Substitutions in an antibody Fv directed at a DUF86 domain-containing protein

The starting design is an antibody Fv that lies across helices and an adjoining loop of a DUF86 domain-containing protein from the Bacteroidota/Chlorobiota group. All structures and binding outcomes here come from computation, not measurement.

Target sequence: MSKRSDKLLLEDILEAIESILEYTNDITVEEFFTNKKTKDAVVRNFEIIGEAANKLSRELKENNRQVDWQGIIGFRNVIVHDYFGVDYEVVWNIKNNHLPKLKEEIGRLINKY

Starting design: VH: QVQLQESGPGLVAPSQSLSITCTVSGFPLKNYYFNWVRQPPGKGLEWLGMISTEGNTAYNSALKSRLSISKDNSKSQVFLKMNSLHTDDTARYYCARKYSLALGYWGQGTTVTVSS VL: DIVLTQSPASLSASVGETVTITCRASGNINGDLAWYQQKQGKSPQLLVYYASFLMDGVPSRFSGSGSGTQYSLKINSLQPDDFGSYYCQHTKSFPFTFGGGTKLEIK

Numbering runs sequentially along each chain, without an antibody numbering scheme. Residues marked VH or VL belong to the binder, and unmarked residues belong to the target.

VH CDR1 and CDR2 rest against the loop from His81 to Phe84. In CDR3, VH Arg97 forms a salt bridge with Glu89, and VH Lys98 forms one with Asp82. VL CDR2 covers the helical surface, where VL Phe53 lies against Gly71, Phe75, Val78, Ile94 and His98. Each design below is built on the running best and compared with it.

Design 1. What happens with VL F53A and VL D56I? Prediction: the Fv binds far more weakly, and the starting design stays. No reliable pose emerges. Alanine cannot cover the largely nonpolar patch under VL Phe53, which is a likelier cause than replacing VL Asp56, a residue that only grazes Asn93 and Asn97.

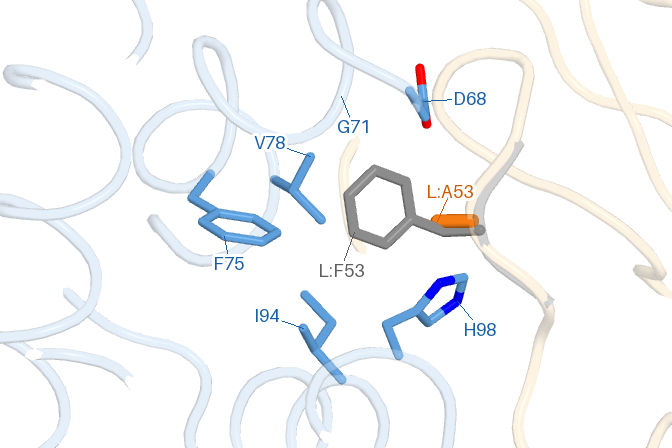
VL F53A laid onto the earlier pose near Phe75, Val78, Ile94 and His98, with the old side chain gray, the new one orange and target residues blue. Throughout, dashed lines are the polar contacts of just the one model drawn; the description keeps to bonds found in a majority of the models.

Design 2. How do VH N31F, VH S100L and VL D56H fare? Prediction: binding is much weaker, and all three are dropped. The pose is uncertain. VH Ser100 hydrogen-bonds to the Val78 backbone, which a leucine side chain cannot do, and phenylalanine may crowd the spot where VH Asn31 meets Tyr83 and Phe84.

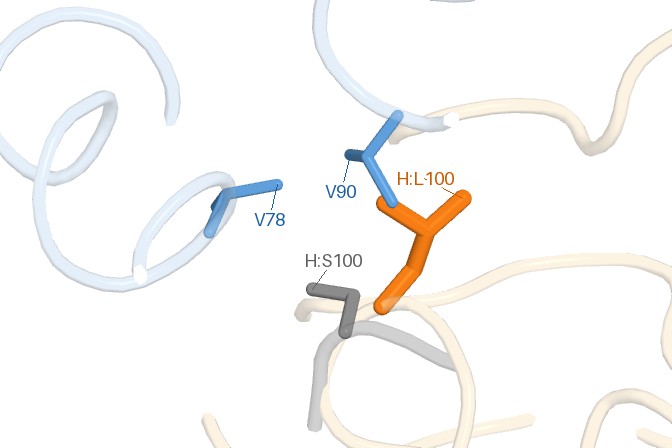
VH S100L laid onto the earlier pose beside Val78 and Val90.

Design 3. What follows from VH N56I and VL D56N? Prediction: this design binds more tightly and becomes the running best. VH position 56 makes no steady contact before or after. VL Asn56 sheds a negative charge but brushes Asn93 and Asn97 much as aspartate did, while VL Tyr49 loses contact with Val90. The contacts do not explain the gain.

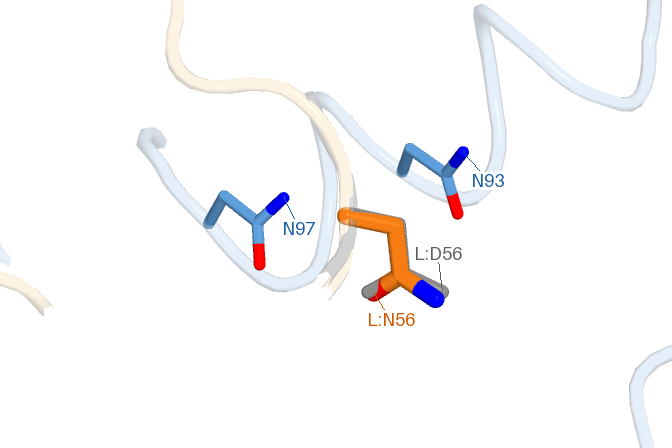
VL D56N beside Asn93 and Asn97.

Design 4. What do VL N30D, VL G31L and VL F94E do? Prediction: binding tightens, and all three are carried forward. VL Leu31 packs against Gln70, replacing the glycine's backbone hydrogen bond, and the added buried surface may help. Neither new acidic residue contacts the target steadily. Elsewhere, VH Lys30 gains a hydrogen bond to Tyr83 and VL Tyr50 gains one to Asn77, although VH Asn31 loses its bond to His81.

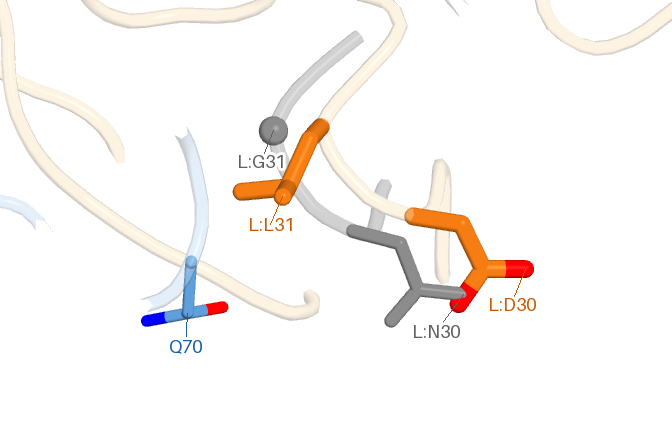
VL G31L and VL N30D near Gln70.

Design 5. What is the effect of VH Y33H with VL Y49V? Prediction: a large loss of binding, so design 4 remains the running best. The pose shifts, and VH His33 meets Phe84 where the tyrosine lay against Asp82. VL Val49 hardly reaches Val78. Both smaller side chains may leave the Fv less well supported.

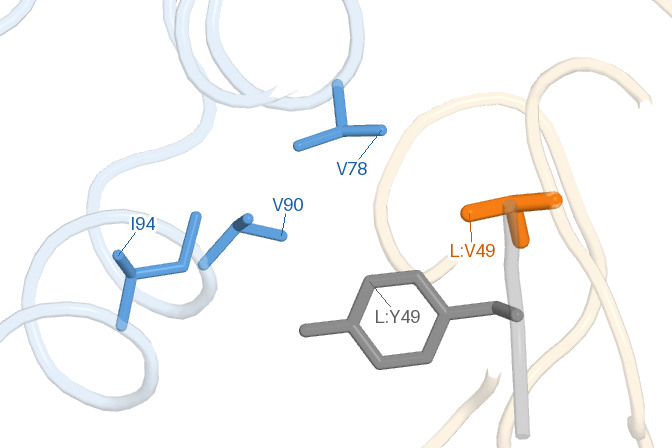
VL Y49V with Val78, Val90 and Ile94.

Design 6. How does the Fv respond to VH Y32N, VL L31K and VL Y50F? Prediction: it binds far more weakly, and the set is discarded. VH Asn32 loses the tyrosine's contact with His81, and VL Lys31 only skims Gln70. Lacking a hydroxyl, VL Phe50 still touches Asn77 and Val78 but forms no hydrogen bond to Asn77. Any of these could contribute to the shift in pose that accompanies them.

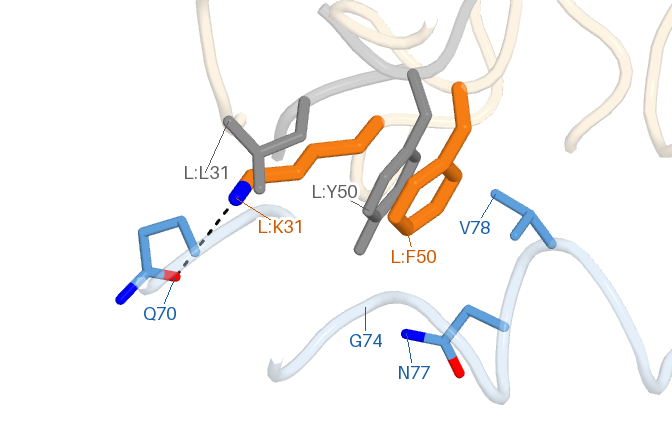
VL Y50F and VL L31K with Gln70, Gly74, Asn77 and Val78.

Design 7. What about VH Y32I and VH S100P? Prediction: much weaker binding leaves the running best unchanged. No dependable pose is found. Isoleucine removes the ring that lay against His81, while proline removes the hydroxyl available to the Val78 backbone and may distort CDR3.

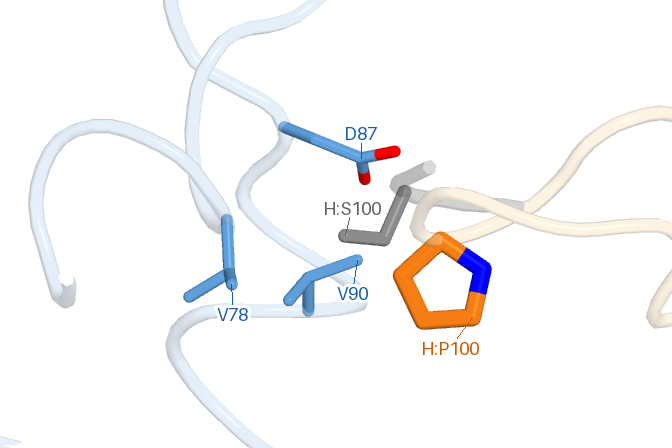
VH S100P laid onto the earlier pose near Val78, Asp87 and Val90.

Design 8. Where do VH N31D and VH Y99V lead? Prediction: the Fv binds far more weakly, and neither is kept. VH Tyr99 packs against Glu89 and Val90 and hydrogen-bonds to Asn93, whereas valine makes only glancing contacts. VH Asp31 keeps Phe84 but loses Tyr83, and its charge may be unwelcome near the acidic Asp82.

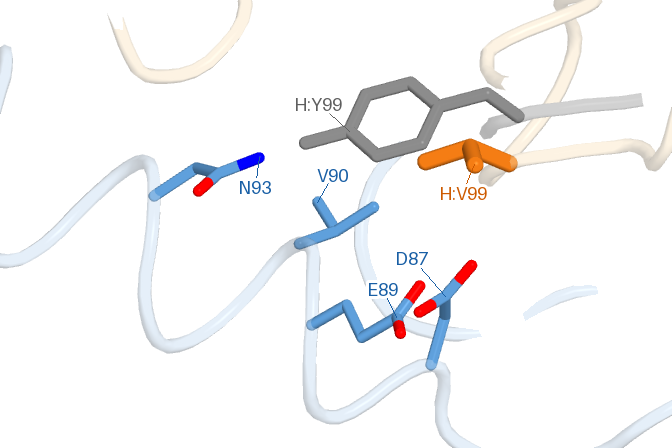
VH Y99V with Asp87, Glu89, Val90 and Asn93.

Design 9. What comes of VH R97Y, VL Y50K and VL F53S? Prediction: binding weakens greatly, and design 4 stands. The Fv cannot be placed with confidence. These substitutions remove the charge paired with Glu89 and two rings covering the surface around Val78, so several anchors probably fail together.

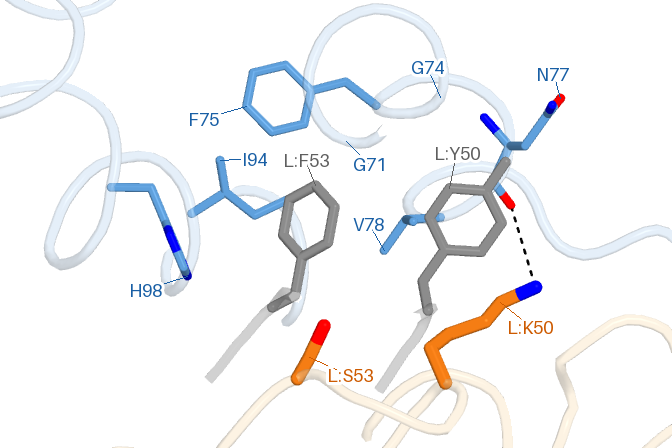
VL F53S and VL Y50K with Gly74, Phe75, Asn77, Val78, Ile94 and His98.

Design 10. How do VH K30R, VH T53R and VH R97Y play out? Prediction: they give far weaker binding and are set aside. In a shifted pose, VH Tyr97 offers nothing in place of the Glu89 salt bridge. VH Arg30 loses the hydrogen bond to Tyr83, and VH Arg53 only grazes Phe84 and Gly85. Arginine may be too long for the site where threonine met Tyr83.

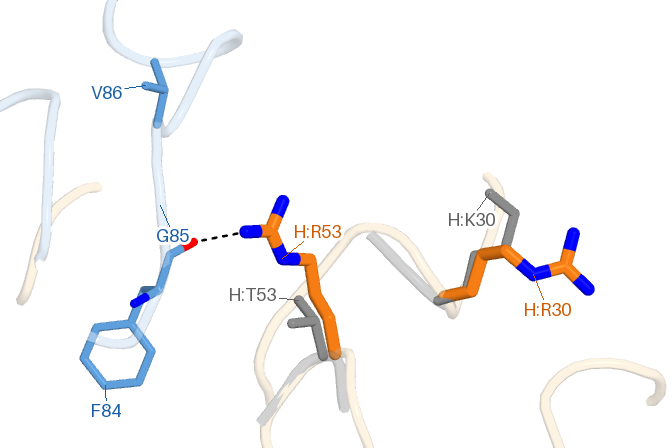
VH T53R and VH K30R near Phe84, Gly85 and Val86, with the old binder laid onto the new pose.

Design 11. What results from VH Y105A, VL Y50V and VL S52T? Prediction: the design binds much more weakly and goes no further. Its pose is unreliable. Alanine and valine cannot make the tyrosines' hydrogen bonds to Glu89 and Asn77. VL Thr52 retains a hydroxyl, but whether it still reaches Asp68 is unknown.

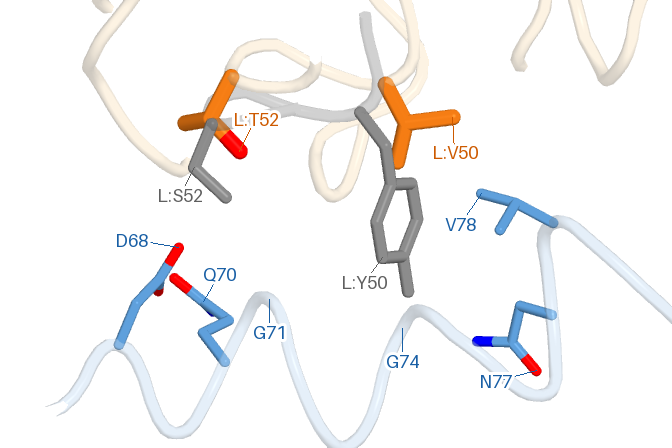
VL Y50V and VL S52T with Asp68, Gly74, Asn77 and Val78.

Design 12. What changes with VH T53I and VH Y105R? Prediction: binding is far weaker, and the running best holds. VH Ile53 still packs against Tyr83, and VH Arg105 turns the hydrogen bond to Glu89 into a salt bridge, so the local contacts do not explain the loss. It may instead reflect VH Lys30 and VH Asn31 leaving Tyr83 and VH Tyr32 leaving His81.

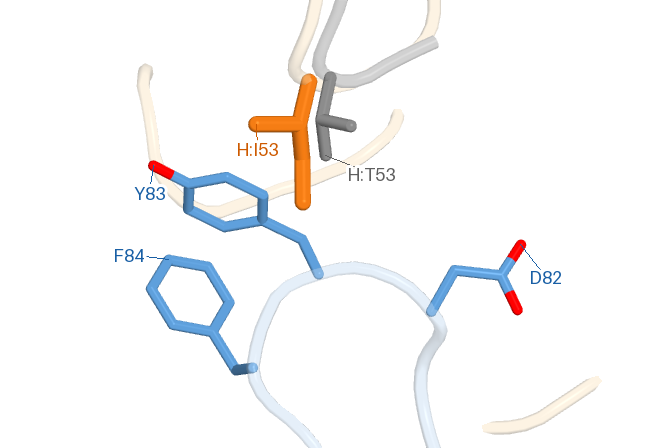
VH T53I with Asp82, Tyr83 and Phe84.

Design 13. How does VH Y33L combine with VL N56Q? Prediction: the pair binds more weakly and is not adopted. In the running best VL Asn56 packs against Asn93, and the longer glutamine hydrogen-bonds to it. However, VH Leu33 moves from Asp82 to Tyr83, and VH Asn31 loses Tyr83 and Phe84. The disturbance at the loop seems to outweigh the new bond.

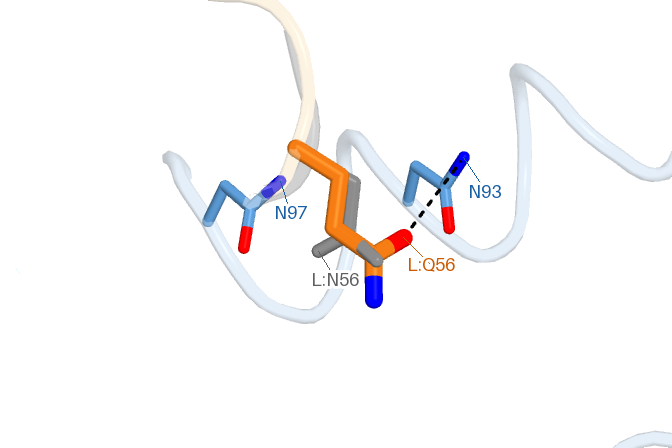
VL N56Q beside Asn93 and Asn97.

Design 14. What do VH Y33I and VH S100G bring? Prediction: weaker binding, so design 4 is retained. The pose shifts, with VH Ile33 against Phe84 instead of Asp82. VH Gly100 makes a backbone hydrogen bond to Asp87 in place of the serine's contacts with Val78 and Val90. The original residues probably help hold VH in register.

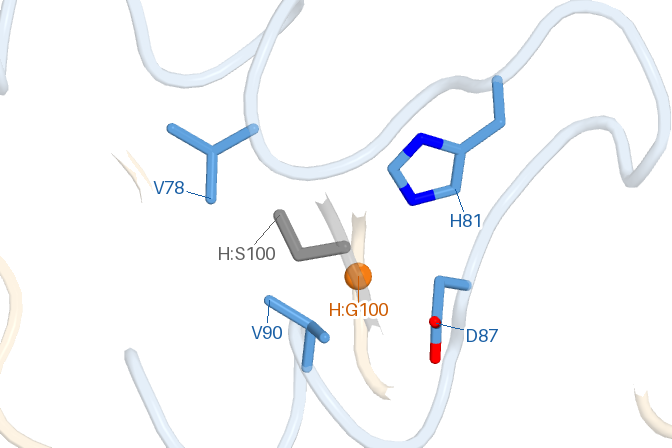
VH S100G with Val78, His81, Asp87 and Val90.

Design 15. What happens under VH N31H, VH T53K and VL N56H? Prediction: the Fv binds more weakly, and none is carried forward. VL His56 adds a hydrogen bond to Asn93. VH His31 and VH Lys53 both give up Tyr83, however, and the histidine loses Phe84 too. The grip on this aromatic pair appears to count for more.

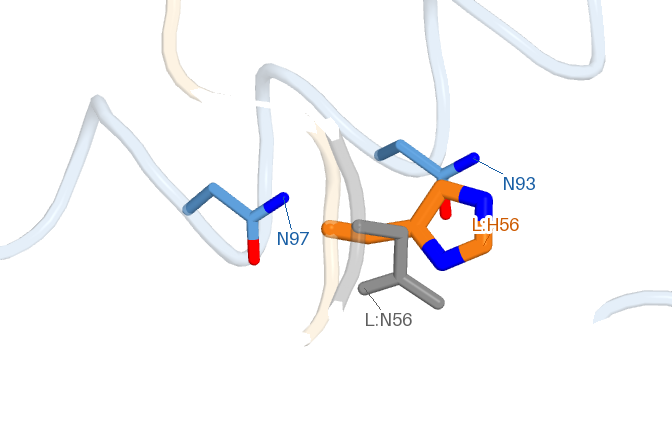
VL N56H beside Asn93 and Asn97.

Design 16. How do VH K98P and VL Y49L affect binding? Prediction: it becomes much weaker, and both are dropped. VL Leu49 preserves the contact with Val78, but VH Pro98 loses the salt bridge and packing with Asp82, and the pose shifts. The missing charge, together with proline's constraint on the backbone, is the likelier cause.

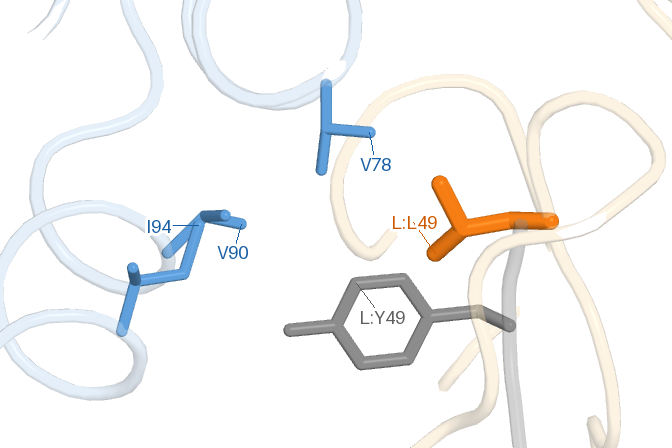
VL Y49L with Val78, Val90 and Ile94.

Design 17. What follows VH R97K, VL Y50T and VL N56L? Prediction: the design binds far more weakly, leaving design 4 in place. No trustworthy pose results. Lysine keeps the positive charge but may lack arginine's reach to Glu89. Threonine probably cannot span Gly74, Asn77 and Val78 as VL Tyr50 does, and leucine puts a nonpolar group beside Asn93.

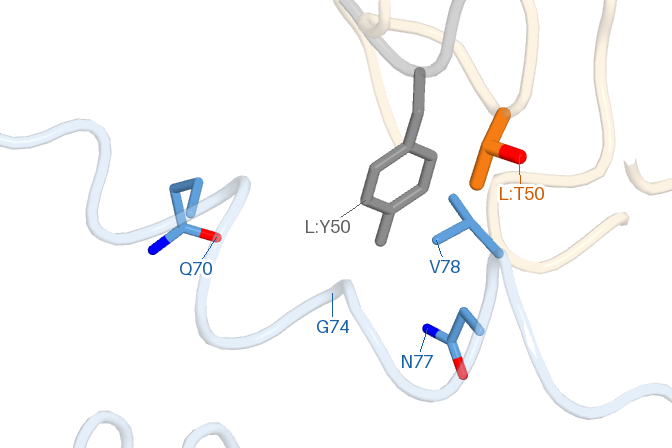
VL Y50T with Gln70, Gly74, Asn77 and Val78.

Design 18. What is the outcome of VH N31Q and VL D32Y? Prediction: the Fv binds more tightly and becomes the running best. VH Gln31 keeps a neutral amide against Tyr83 and Phe84. VL Tyr32 lightly touches Asn77, where aspartate had no steady contact. The hydrogen bond from VH Lys30 to Tyr83 disappears, so it seems dispensable. These small contact changes do not clearly account for the gain.

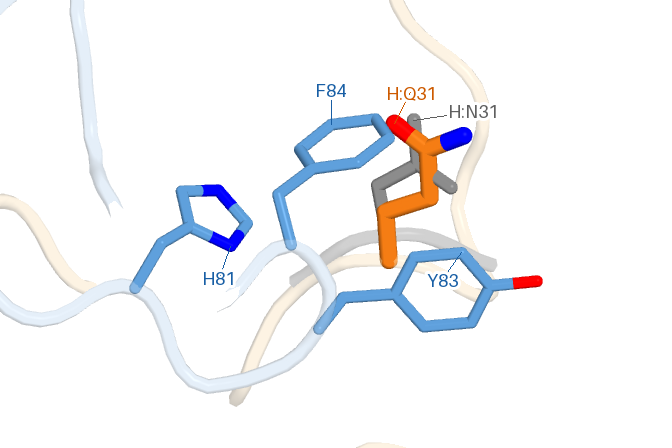
VH N31Q with His81, Tyr83 and Phe84.

Design 18 is the best overall. It has a confidently modelled interface and is predicted to bind far more tightly than the starting design. It carries VH N31Q and N56I, together with VL N30D, G31L, D32Y, D56N and F94E.

Final design: VH: QVQLQESGPGLVAPSQSLSITCTVSGFPLKQYYFNWVRQPPGKGLEWLGMISTEGITAYNSALKSRLSISKDNSKSQVFLKMNSLHTDDTARYYCARKYSLALGYWGQGTTVTVSS VL: DIVLTQSPASLSASVGETVTITCRASGNIDLYLAWYQQKQGKSPQLLVYYASFLMNGVPSRFSGSGSGTQYSLKINSLQPDDFGSYYCQHTKSEPFTFGGGTKLEIK

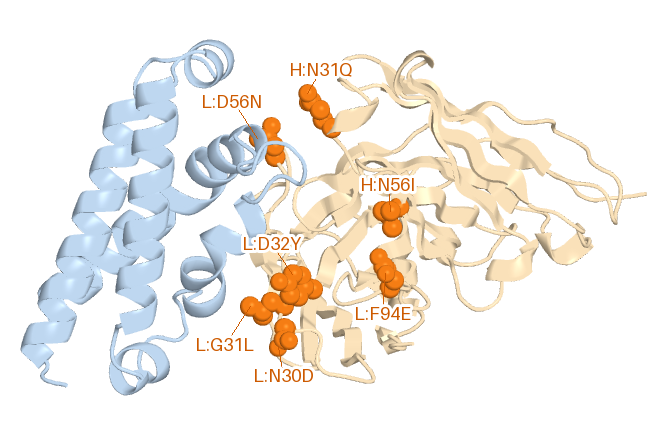
The whole final complex, with the target pale blue, the binder pale orange and side chains that differ from the start shown as orange spheres.

Because every design changes several residues, the preferences of single positions are inferences. On the target's helices, the predictions favor aromatic cover: VL Phe53 over the Phe75, Val78 and Ile94 patch, VL Tyr49 against Val78, and VL Tyr50 with its hydroxyl at Asn77. At the edges they favor VL Leu31 against Gln70 and a neutral VL Asn56 beside Asn93.

For the acidic residues, they favor VH Arg97 paired with Glu89 and VH Lys98 with Asp82. VH Tyr99 and VH Tyr105 also engage Glu89, while the small, polar VH Ser100 bonds to the Val78 backbone. Along the target's loop, they favor VH Tyr32 at His81, VH Tyr33 at Asp82, a compact VH Thr53, and an amide at VH position 31 against Tyr83 and Phe84.

The predictions argue against shrinking the contacting aromatic residues, putting proline into VH CDR3, or placing long basic side chains at VH position 53. They also disfavor gaining a hydrogen bond or salt bridge elsewhere at the cost of the hold on the loop from His81 to Phe84.